Designing a minibinder against a YdhG-like protein

The target is a bacterial YdhG-like domain-containing protein, and the sequence used here may be a single domain of it. Its binding site is built mostly from strands and loops, where aromatic side chains lie among positively charged ones.

Target sequence: MDESSNRPTTIDEYIATSPPQVRGILEKIRRVIRKVAPDAEETISYRIPAFKLHGILLYFAAFKKHIGVFPPISGDARLERDLARYAGEKGNLRFPLDEPMPYDLIERIAKLRVKQNLEKATKGTKRRRERSQRVRNRPNHGLVGGEVGVLGGALVNLSAPPPNPALQRTRVARR

The starting design is a helical minibinder of 63 residues: MIERYKKLLKNGDKKYPYMWMEASQLIEKELKTASPKDKKELEKLLEQAEEKFEDAMNEIFKQ

The two are predicted to dock like this:
């Protein structure tokens, strides 16, 4: 008999096949991340939930006695200090199931990861544009007859994503 | 089966999160029907397999 039906392909399926006592925790973690990153894509990778927004944001999984969150956190000293009691010897973040789940810390993790992914994506795009303009390396003192096929419009790449989410001016969380 | 899990944990290393997740799931399935004698060893092996999975996941982000 094939038991591959127990290998979830969506976060909904992952939660549904988890032990009943952790389903509420998993759903709330998912909800916290979705609030921080409404445009992130949900997926399953390495058989566990993952979110993607300009690359992997984070993974989370239910283990026997804890929730695991990946990757380890870097680049925010205060958050690292607040997470220190949950970090193992190698930085593995483990949130015990027999303690209150620190959803506020998970939210801060997601916010940091969104910021880091966006910064990397923005810098990568900007560097490509600037590099193509300086290939010739000729000083401006010597005028330069347009030698390199520089069609200004040839690289009009509006690779910036549509600003739809930023358009939402919202005070929806009132009461 | 316990000895096979012990060999896997000893020889399998950081490269394969799939392998460690598979091992964890198989050990949990065996725990459901394990004798009291085997249960203690299987729980220890499960904890080790979970740790190996976590280590493997962290290595992905070091690349």
């Amino acid at each position: 008999m094939d038991e591959s039906s127990n290998r979830p392909t969506t976060i909904d399926e992952y939660i549904a096949t988890s032990p009943p006592q952790v389903r509420g925790i998993l759903e709330k973690i998912r909800r916290v991340i979705r609030k921080v990153a409404p445009d992130a894509e949900e997926t399953i990778s390495y058989r566990i939930p993952a979110f993607k927004l300009h690359g992997i944001l984070l993974y989370f999984a239910a283990f026997k006695k804890h929730i695991g969150v990946f990757p380890p956190i870097s680049g925010d000293a205060r958050l690292e200090r607040d997470l220190a009691r949950y970090a193992g010897e190698k930085g593995n973040l483990r949130f015990p199931l027999d303690e209150p789940m620190p959803y506020d810390l998970i939210e801060r993790i997601a916010k940091l990861r969104v910021k880091q992914n966006l910064e990397k994506a923005t810098k990568g795009t900007k560097r490509r544009r600037e590099r193509s303009q300086r290939v010739r390396n000729r000083p401006n003192h010597g005028l330069v007859g347009g030698e390199v096929g520089v069609l200004g419009g040839a690289l009009v790449n509006l690779s910036a994503p549509p600003p739809n989410p930023a358009l939402q001016r919202t005070r929806v969380a009132r009461r | 089966m316990i000895e096979r899990y012990k060999k896997l944990l000893k020889n399998g290393d950081k490269k394969y999160p799939y392998m460690w997740m598979e091992a964890s799931q198989l050990i949990e399935k065996e725990l459901k029907t394990a004798s009291p004698k085997d249960k203690k060893e299987l729980e220890k092996l499960l904890e080790q397999a979970e740790e190996k999975f976590e280590d493997a996941m962290n290595e992905i982000f070091k690349q």

Nothing here is measured: the structures are models, and every effect on binding is a computational judgment of the modelled interface.

Helices 2 and 3 of the binder face the site. Each trial makes one or two replacements in the baseline, the best design so far, and is compared with it. Replacements always refer to binder residues.

Trial 1 is E54W, in helix 3. The glutamate rests against the target's F63 and F70, hydrogen bonds to H66 and forms a salt bridge with R94. Is E54W likely to strengthen binding?

Prediction: No, it probably weakens it a great deal. The variant has no reliable bound arrangement. Tryptophan cannot pair with arginine's charge, and may be too bulky for this spot.

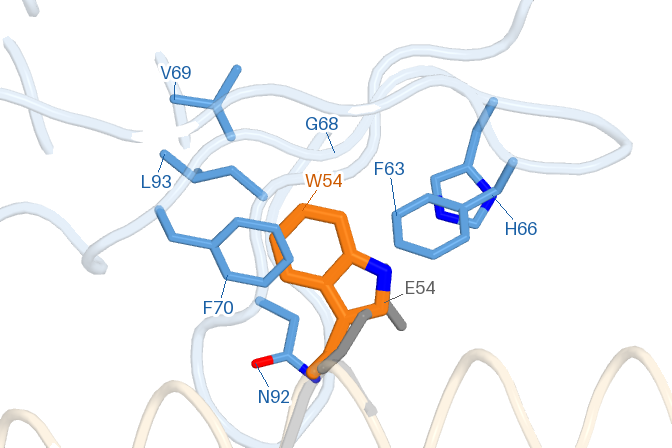
E54W near the target's F63, H66 and F70, with the old side chain gray, the new one orange and target residues blue. Here and below, any dashes link polar atoms that lie close in one sampled model; only those that persist from model to model count as bonds in the text.

Trial 2 combines E28V and D55Y. E28, in helix 2, only grazes the target's K64, while D55, in helix 3, makes a salt bridge with its K90 and a hydrogen bond with its N92. Is this variant an upgrade or a downgrade?

Prediction: Neither; a sideways move. V28 has no lasting contact, and Y55 lies against K90 without either polar bond. Those bonds look dispensable, though the two replacements could be offsetting each other.

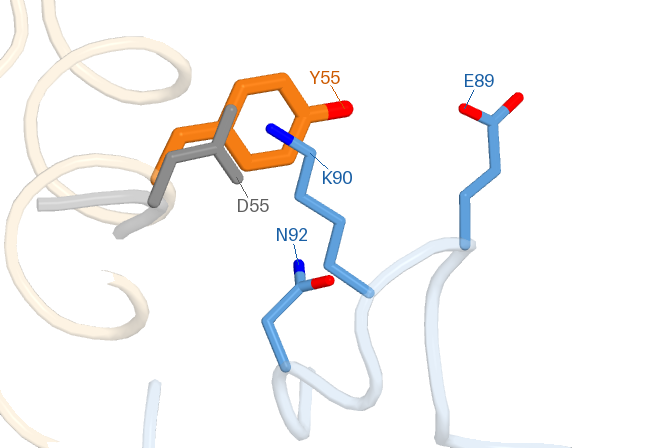
D55Y with the target's E89, K90 and N92.

Trial 3 is N58M, in helix 3, where the asparagine touches the target's P72 and hydrogen bonds to N92. What does N58M do to binding?

Prediction: It improves it. The binder shifts, M58 reaches the target's F70, P72, K90, G91 and N92, and the binder's F61 picks up P72. A long, flexible, nonpolar side chain seems to fill this patch well enough to outweigh the lost hydrogen bond. N58M joins the baseline.

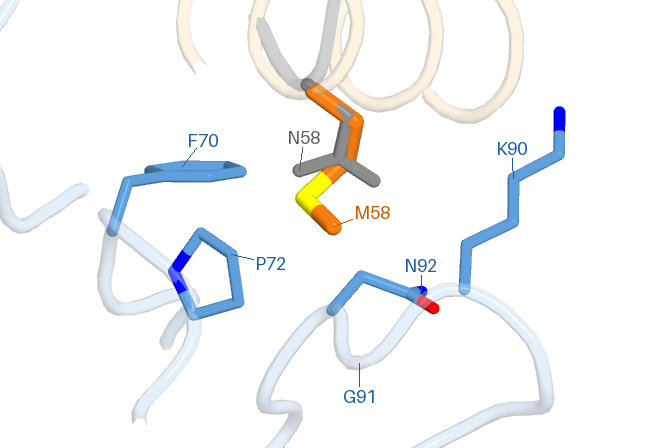
N58M among the target's F70, P72, K90, G91 and N92.

Trial 4 is E50I, also in helix 3. E50 leans on the target's F63 and hydrogen bonds to the backbone of K64. Does E50I compromise binding?

Prediction: Yes, binding is compromised. Isoleucine still touches F63 but cannot make the hydrogen bond. As the binder moves, its M21 gains F63, while E54 loses F63 and F61 loses F70. The backbone bond may help hold helix 3 in position.

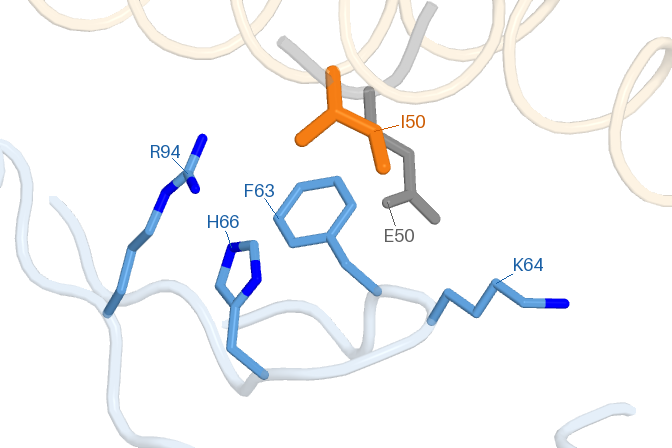
E50I beside the target's F63, K64, H66 and R94.

Trial 5 is Y16L, at a loop position with no consistent target contact. Is it tolerated without loss of affinity?

Prediction: Yes, with affinity about unchanged. Leucine stays off the target too, which probably explains the indifference, although the binder's Y18 settles against the target's R47. The baseline keeps Y16.

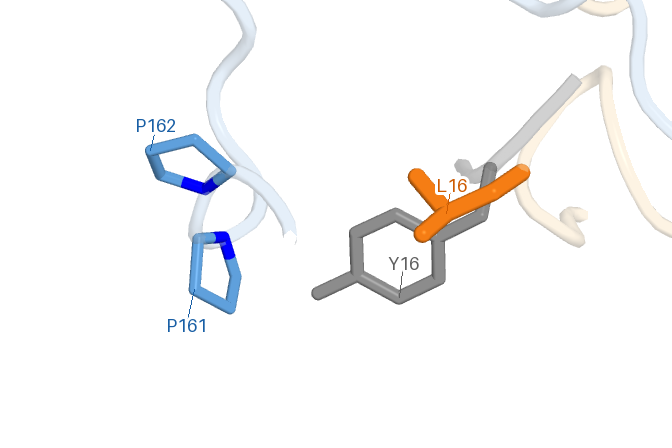
Y16L with the target's P161 and P162.

Trial 6 pairs E22F with E54L. E22, in helix 2, forms salt bridges with the target's R7 and R47, and E54 has its bonds to H66 and R94. Is the pair affinity-enhancing, affinity-reducing or neutral?

Prediction: Strongly affinity-reducing. No trustworthy complex emerges. Both replacements put a hydrophobic group where an acid meets arginine, a plausible cause, but their shares cannot be separated.

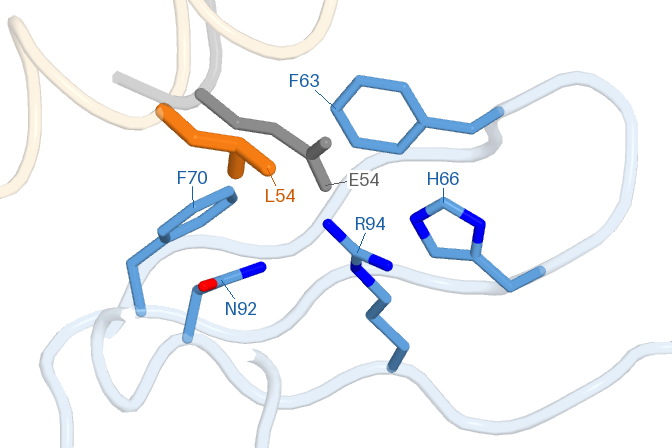
E54L with the target's F63, H66, F70, N92 and R94.

Trial 7 makes E28S, at the fringe of the interface by the target's K64, and E54P, at the glutamate that bonds to H66 and R94. Are these likely to strengthen binding?

Prediction: No, they probably weaken it severely. S28 makes no regular contact. P54 touches the target's F70 and N92, but both polar bonds are gone, and the binder's M58 slips off G91. Proline also tends to disrupt helices, so E54P is the likelier cause, though it is not tested alone.

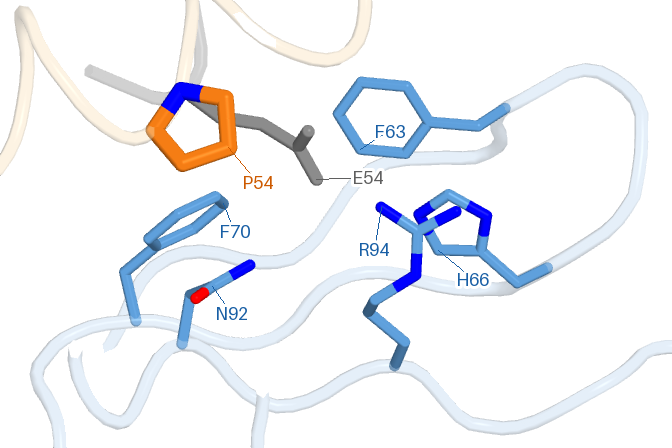
E54P with the target's F63, H66, F70, N92 and R94.

Trial 8 is E50K, at the glutamate that touches the target's F63 and bonds to the K64 backbone. Is this an upgrade or a downgrade?

Prediction: A large downgrade, with no dependable placement on the target. Like isoleucine, lysine cannot accept a hydrogen bond with its side chain. It also brings positive charge near the target's lysines, which may be why it fares worse still.

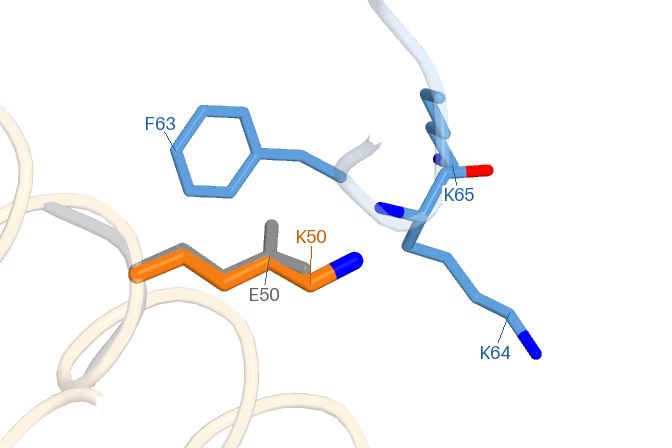
E50K near the target's F63, K64 and K65.

Trial 9 is I60V, near the end of helix 3, where isoleucine sits against the target's Y46. How does it affect binding?

Prediction: No real effect. Valine keeps the Y46 contact, so a slightly smaller branched side chain appears to be enough. I60 stays.

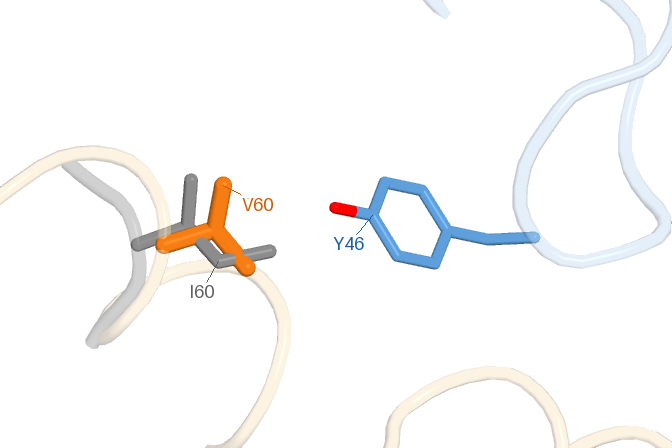
I60V next to the target's Y46.

Trial 10 is F61Q, one position along. The phenylalanine covers the target's Y59, F70, P71 and P72. Does F61Q compromise binding?

Prediction: No, binding is intact. Glutamine retains only P71, and the contacts do not explain why losing the rest costs so little. With no gain, the baseline keeps F61.

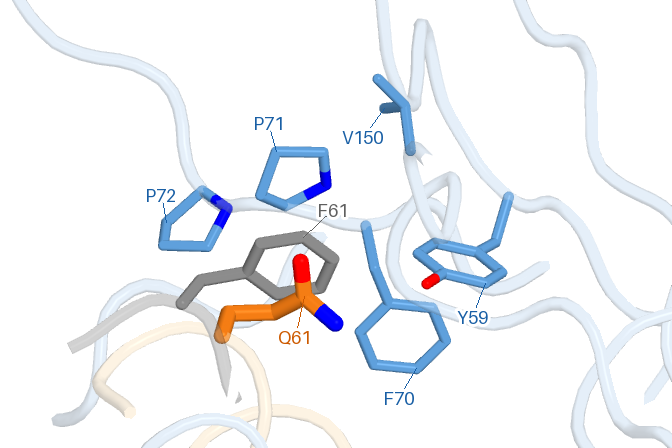
F61Q with the target's Y59, F70, P71 and P72.

Trial 11 is Y18Q, in helix 2. In the current baseline, the tyrosine just brushes the target's Y46 and R47. Is Y18Q tolerated without loss of affinity?

Prediction: Yes, and affinity even improves. The binder repositions and Q18 rests on Y46. A slimmer, flexible polar side chain may fit here more easily than a rigid ring. Y18Q is carried forward alongside N58M.

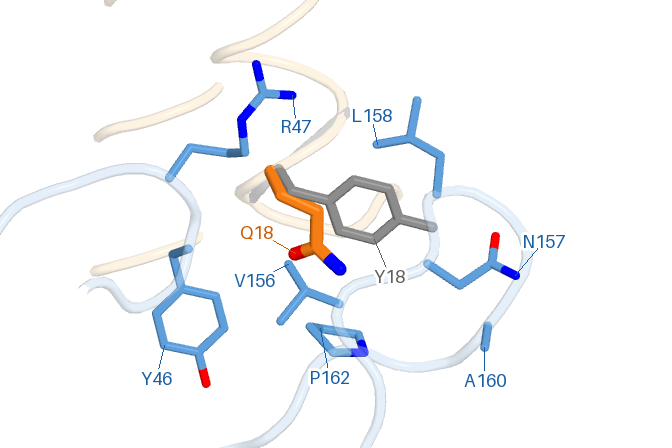
Y18Q with the target's Y46 and R47.

Trial 12 is P17K, at the start of helix 2, where proline lies against the target's Y46. Does it enhance affinity, reduce it or leave it alone?

Prediction: It reduces affinity sharply. Lysine still touches Y46, so the contacts alone do not account for the drop. The binder does shift, and proline's rigidity may be what sets the start of this helix.

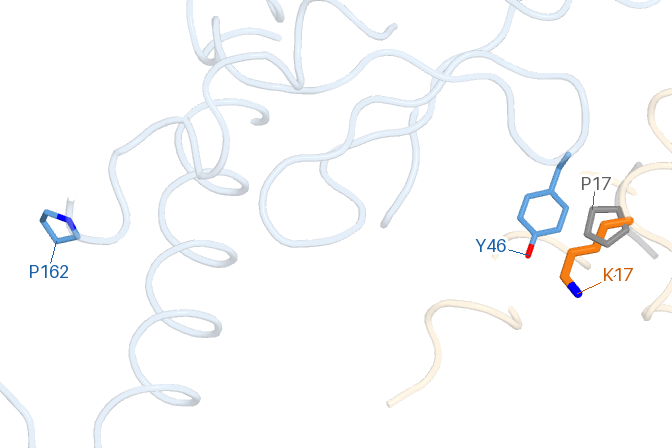
P17K with the target's Y46 and P162.

Trial 13 combines L8V, in helix 1, with E28Q, in helix 2. Neither old residue holds a contact with the target in this baseline. Is the pair likely to strengthen binding?

Prediction: Yes, likely. V8 remains off the target, and Q28 just reaches its P19 as the binder shifts. So faint a contact hardly explains the gain, and neither replacement can be credited alone. Both enter the baseline.

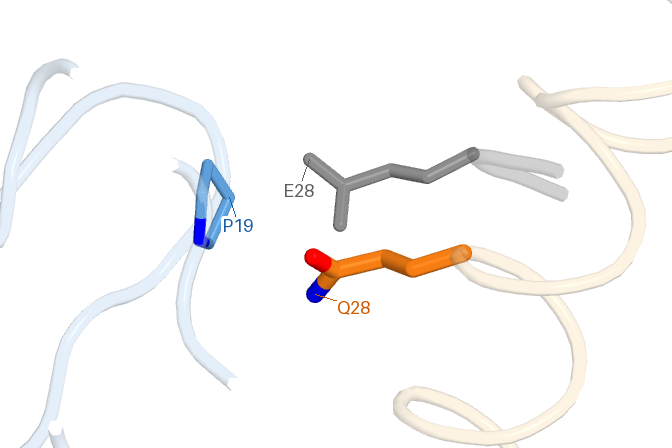
E28Q near the target's P19.

Trial 14 is E59I, at a helix 3 position that does not regularly touch the target. Is it an upgrade or a downgrade?

Prediction: A downgrade. I59 makes no lasting contact either, but the binder moves and its F53 loses the target's Y46. The effect seems indirect, perhaps because isoleucine suits a presumably exposed helix position less well than glutamate.

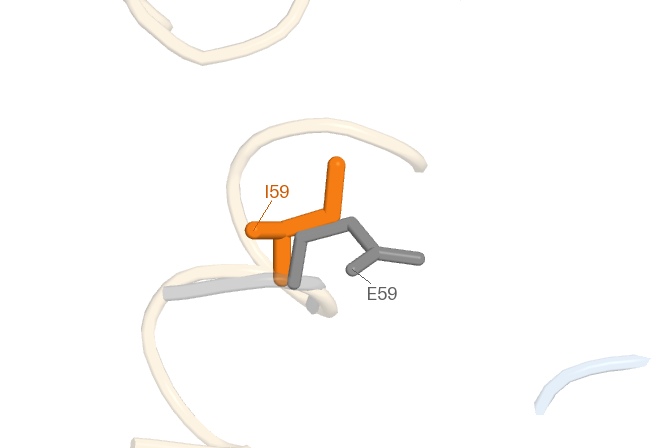
E59I, with no target residue near enough to draw.

Trial 15 is L31I, in helix 2, again without a stable target contact. What does it mean for binding?

Prediction: Essentially no effect. The similar side chain also stays clear of the target, and although the binder's M58 loses K90, that seems to matter little. L31 remains.

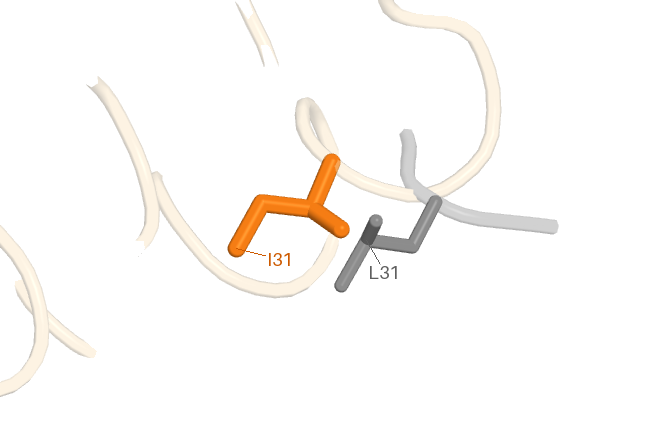
L31I, with no target residue in close range.

Trial 16 is P17A, returning to the proline that meets the target's Y46. Does it compromise binding?

Prediction: Yes, though less than lysine does. Alanine keeps Y46, and the binder's K14 gains it too, but Q18 loses the target's R47. Both a small and a long replacement retain Y46 yet do worse, which suggests that proline's shape or backbone restraint is what counts.

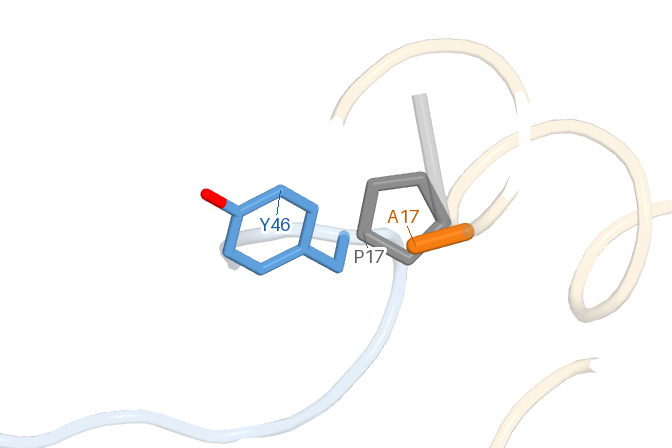
P17A against the target's Y46.

Trial 17 is F53V, in helix 3. The ring touches the target's Y46, I48, F63 and F70. Is F53V tolerated without loss of affinity?

Prediction: Yes, with affinity much the same. Valine holds only F63, while the binder's M57 gains I48 and its F61 trades P72 for I56. This repacking may make up for the missing ring. The baseline keeps F53.

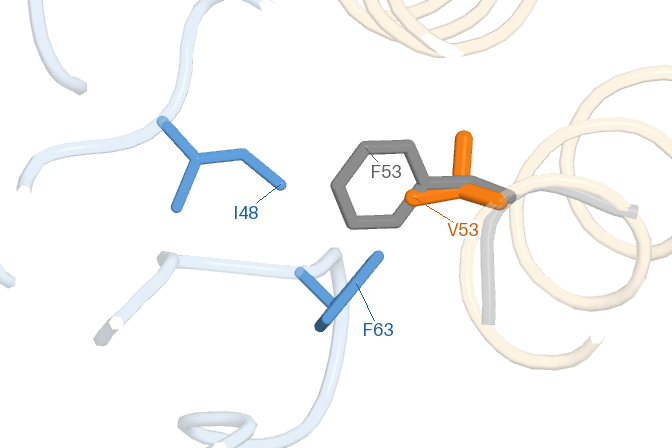
F53V with the target's I48 and F63.

The best design is the one from trial 13, carrying L8V, Y18Q, E28Q and N58M. It is predicted to bind far better than the start, with a confidently modelled interface.

Final sequence: MIERYKKVLKNGDKKYPQMWMEASQLIQKELKTASPKDKKELEKLLEQAEEKFEDAMMEIFKQ

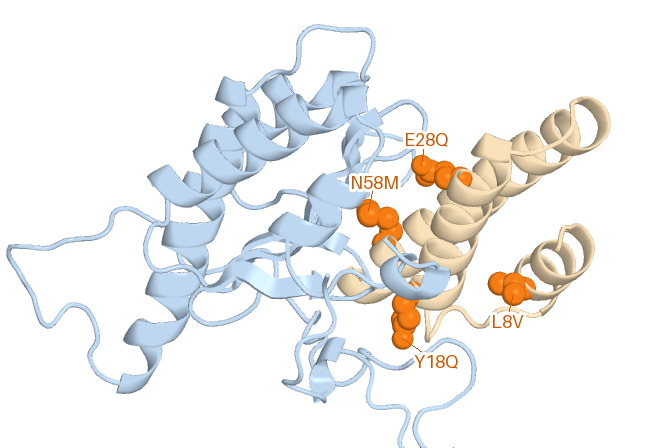
The final complex, with the target pale blue, the binder pale orange and side chains that differ from the start as orange spheres.

What does this target want from a binder? The predictions favor glutamates in helix 3, with E50 bonding to the target's K64 backbone and E54 to its H66 and R94. They also favor keeping E22 against the target's R7 and R47, though it is only ever replaced together with E54. Around these acids, they prefer methionine at binder position 58, spreading across the patch by the target's F70 and P72, and proline at 17 and glutamine at 18, both against its Y46.

The binder's M21, F53, M57, I60 and F61 supply further nonpolar contact, and positions 53, 60 and 61 each accept a smaller side chain with little predicted change. V8 and Q28 are favored as a pair, for unclear reasons. The predictions argue against swapping the interface glutamates for hydrophobic residues, putting lysine at 50, or giving up proline at 17, and E59I warns that even a position off the interface can carry a cost.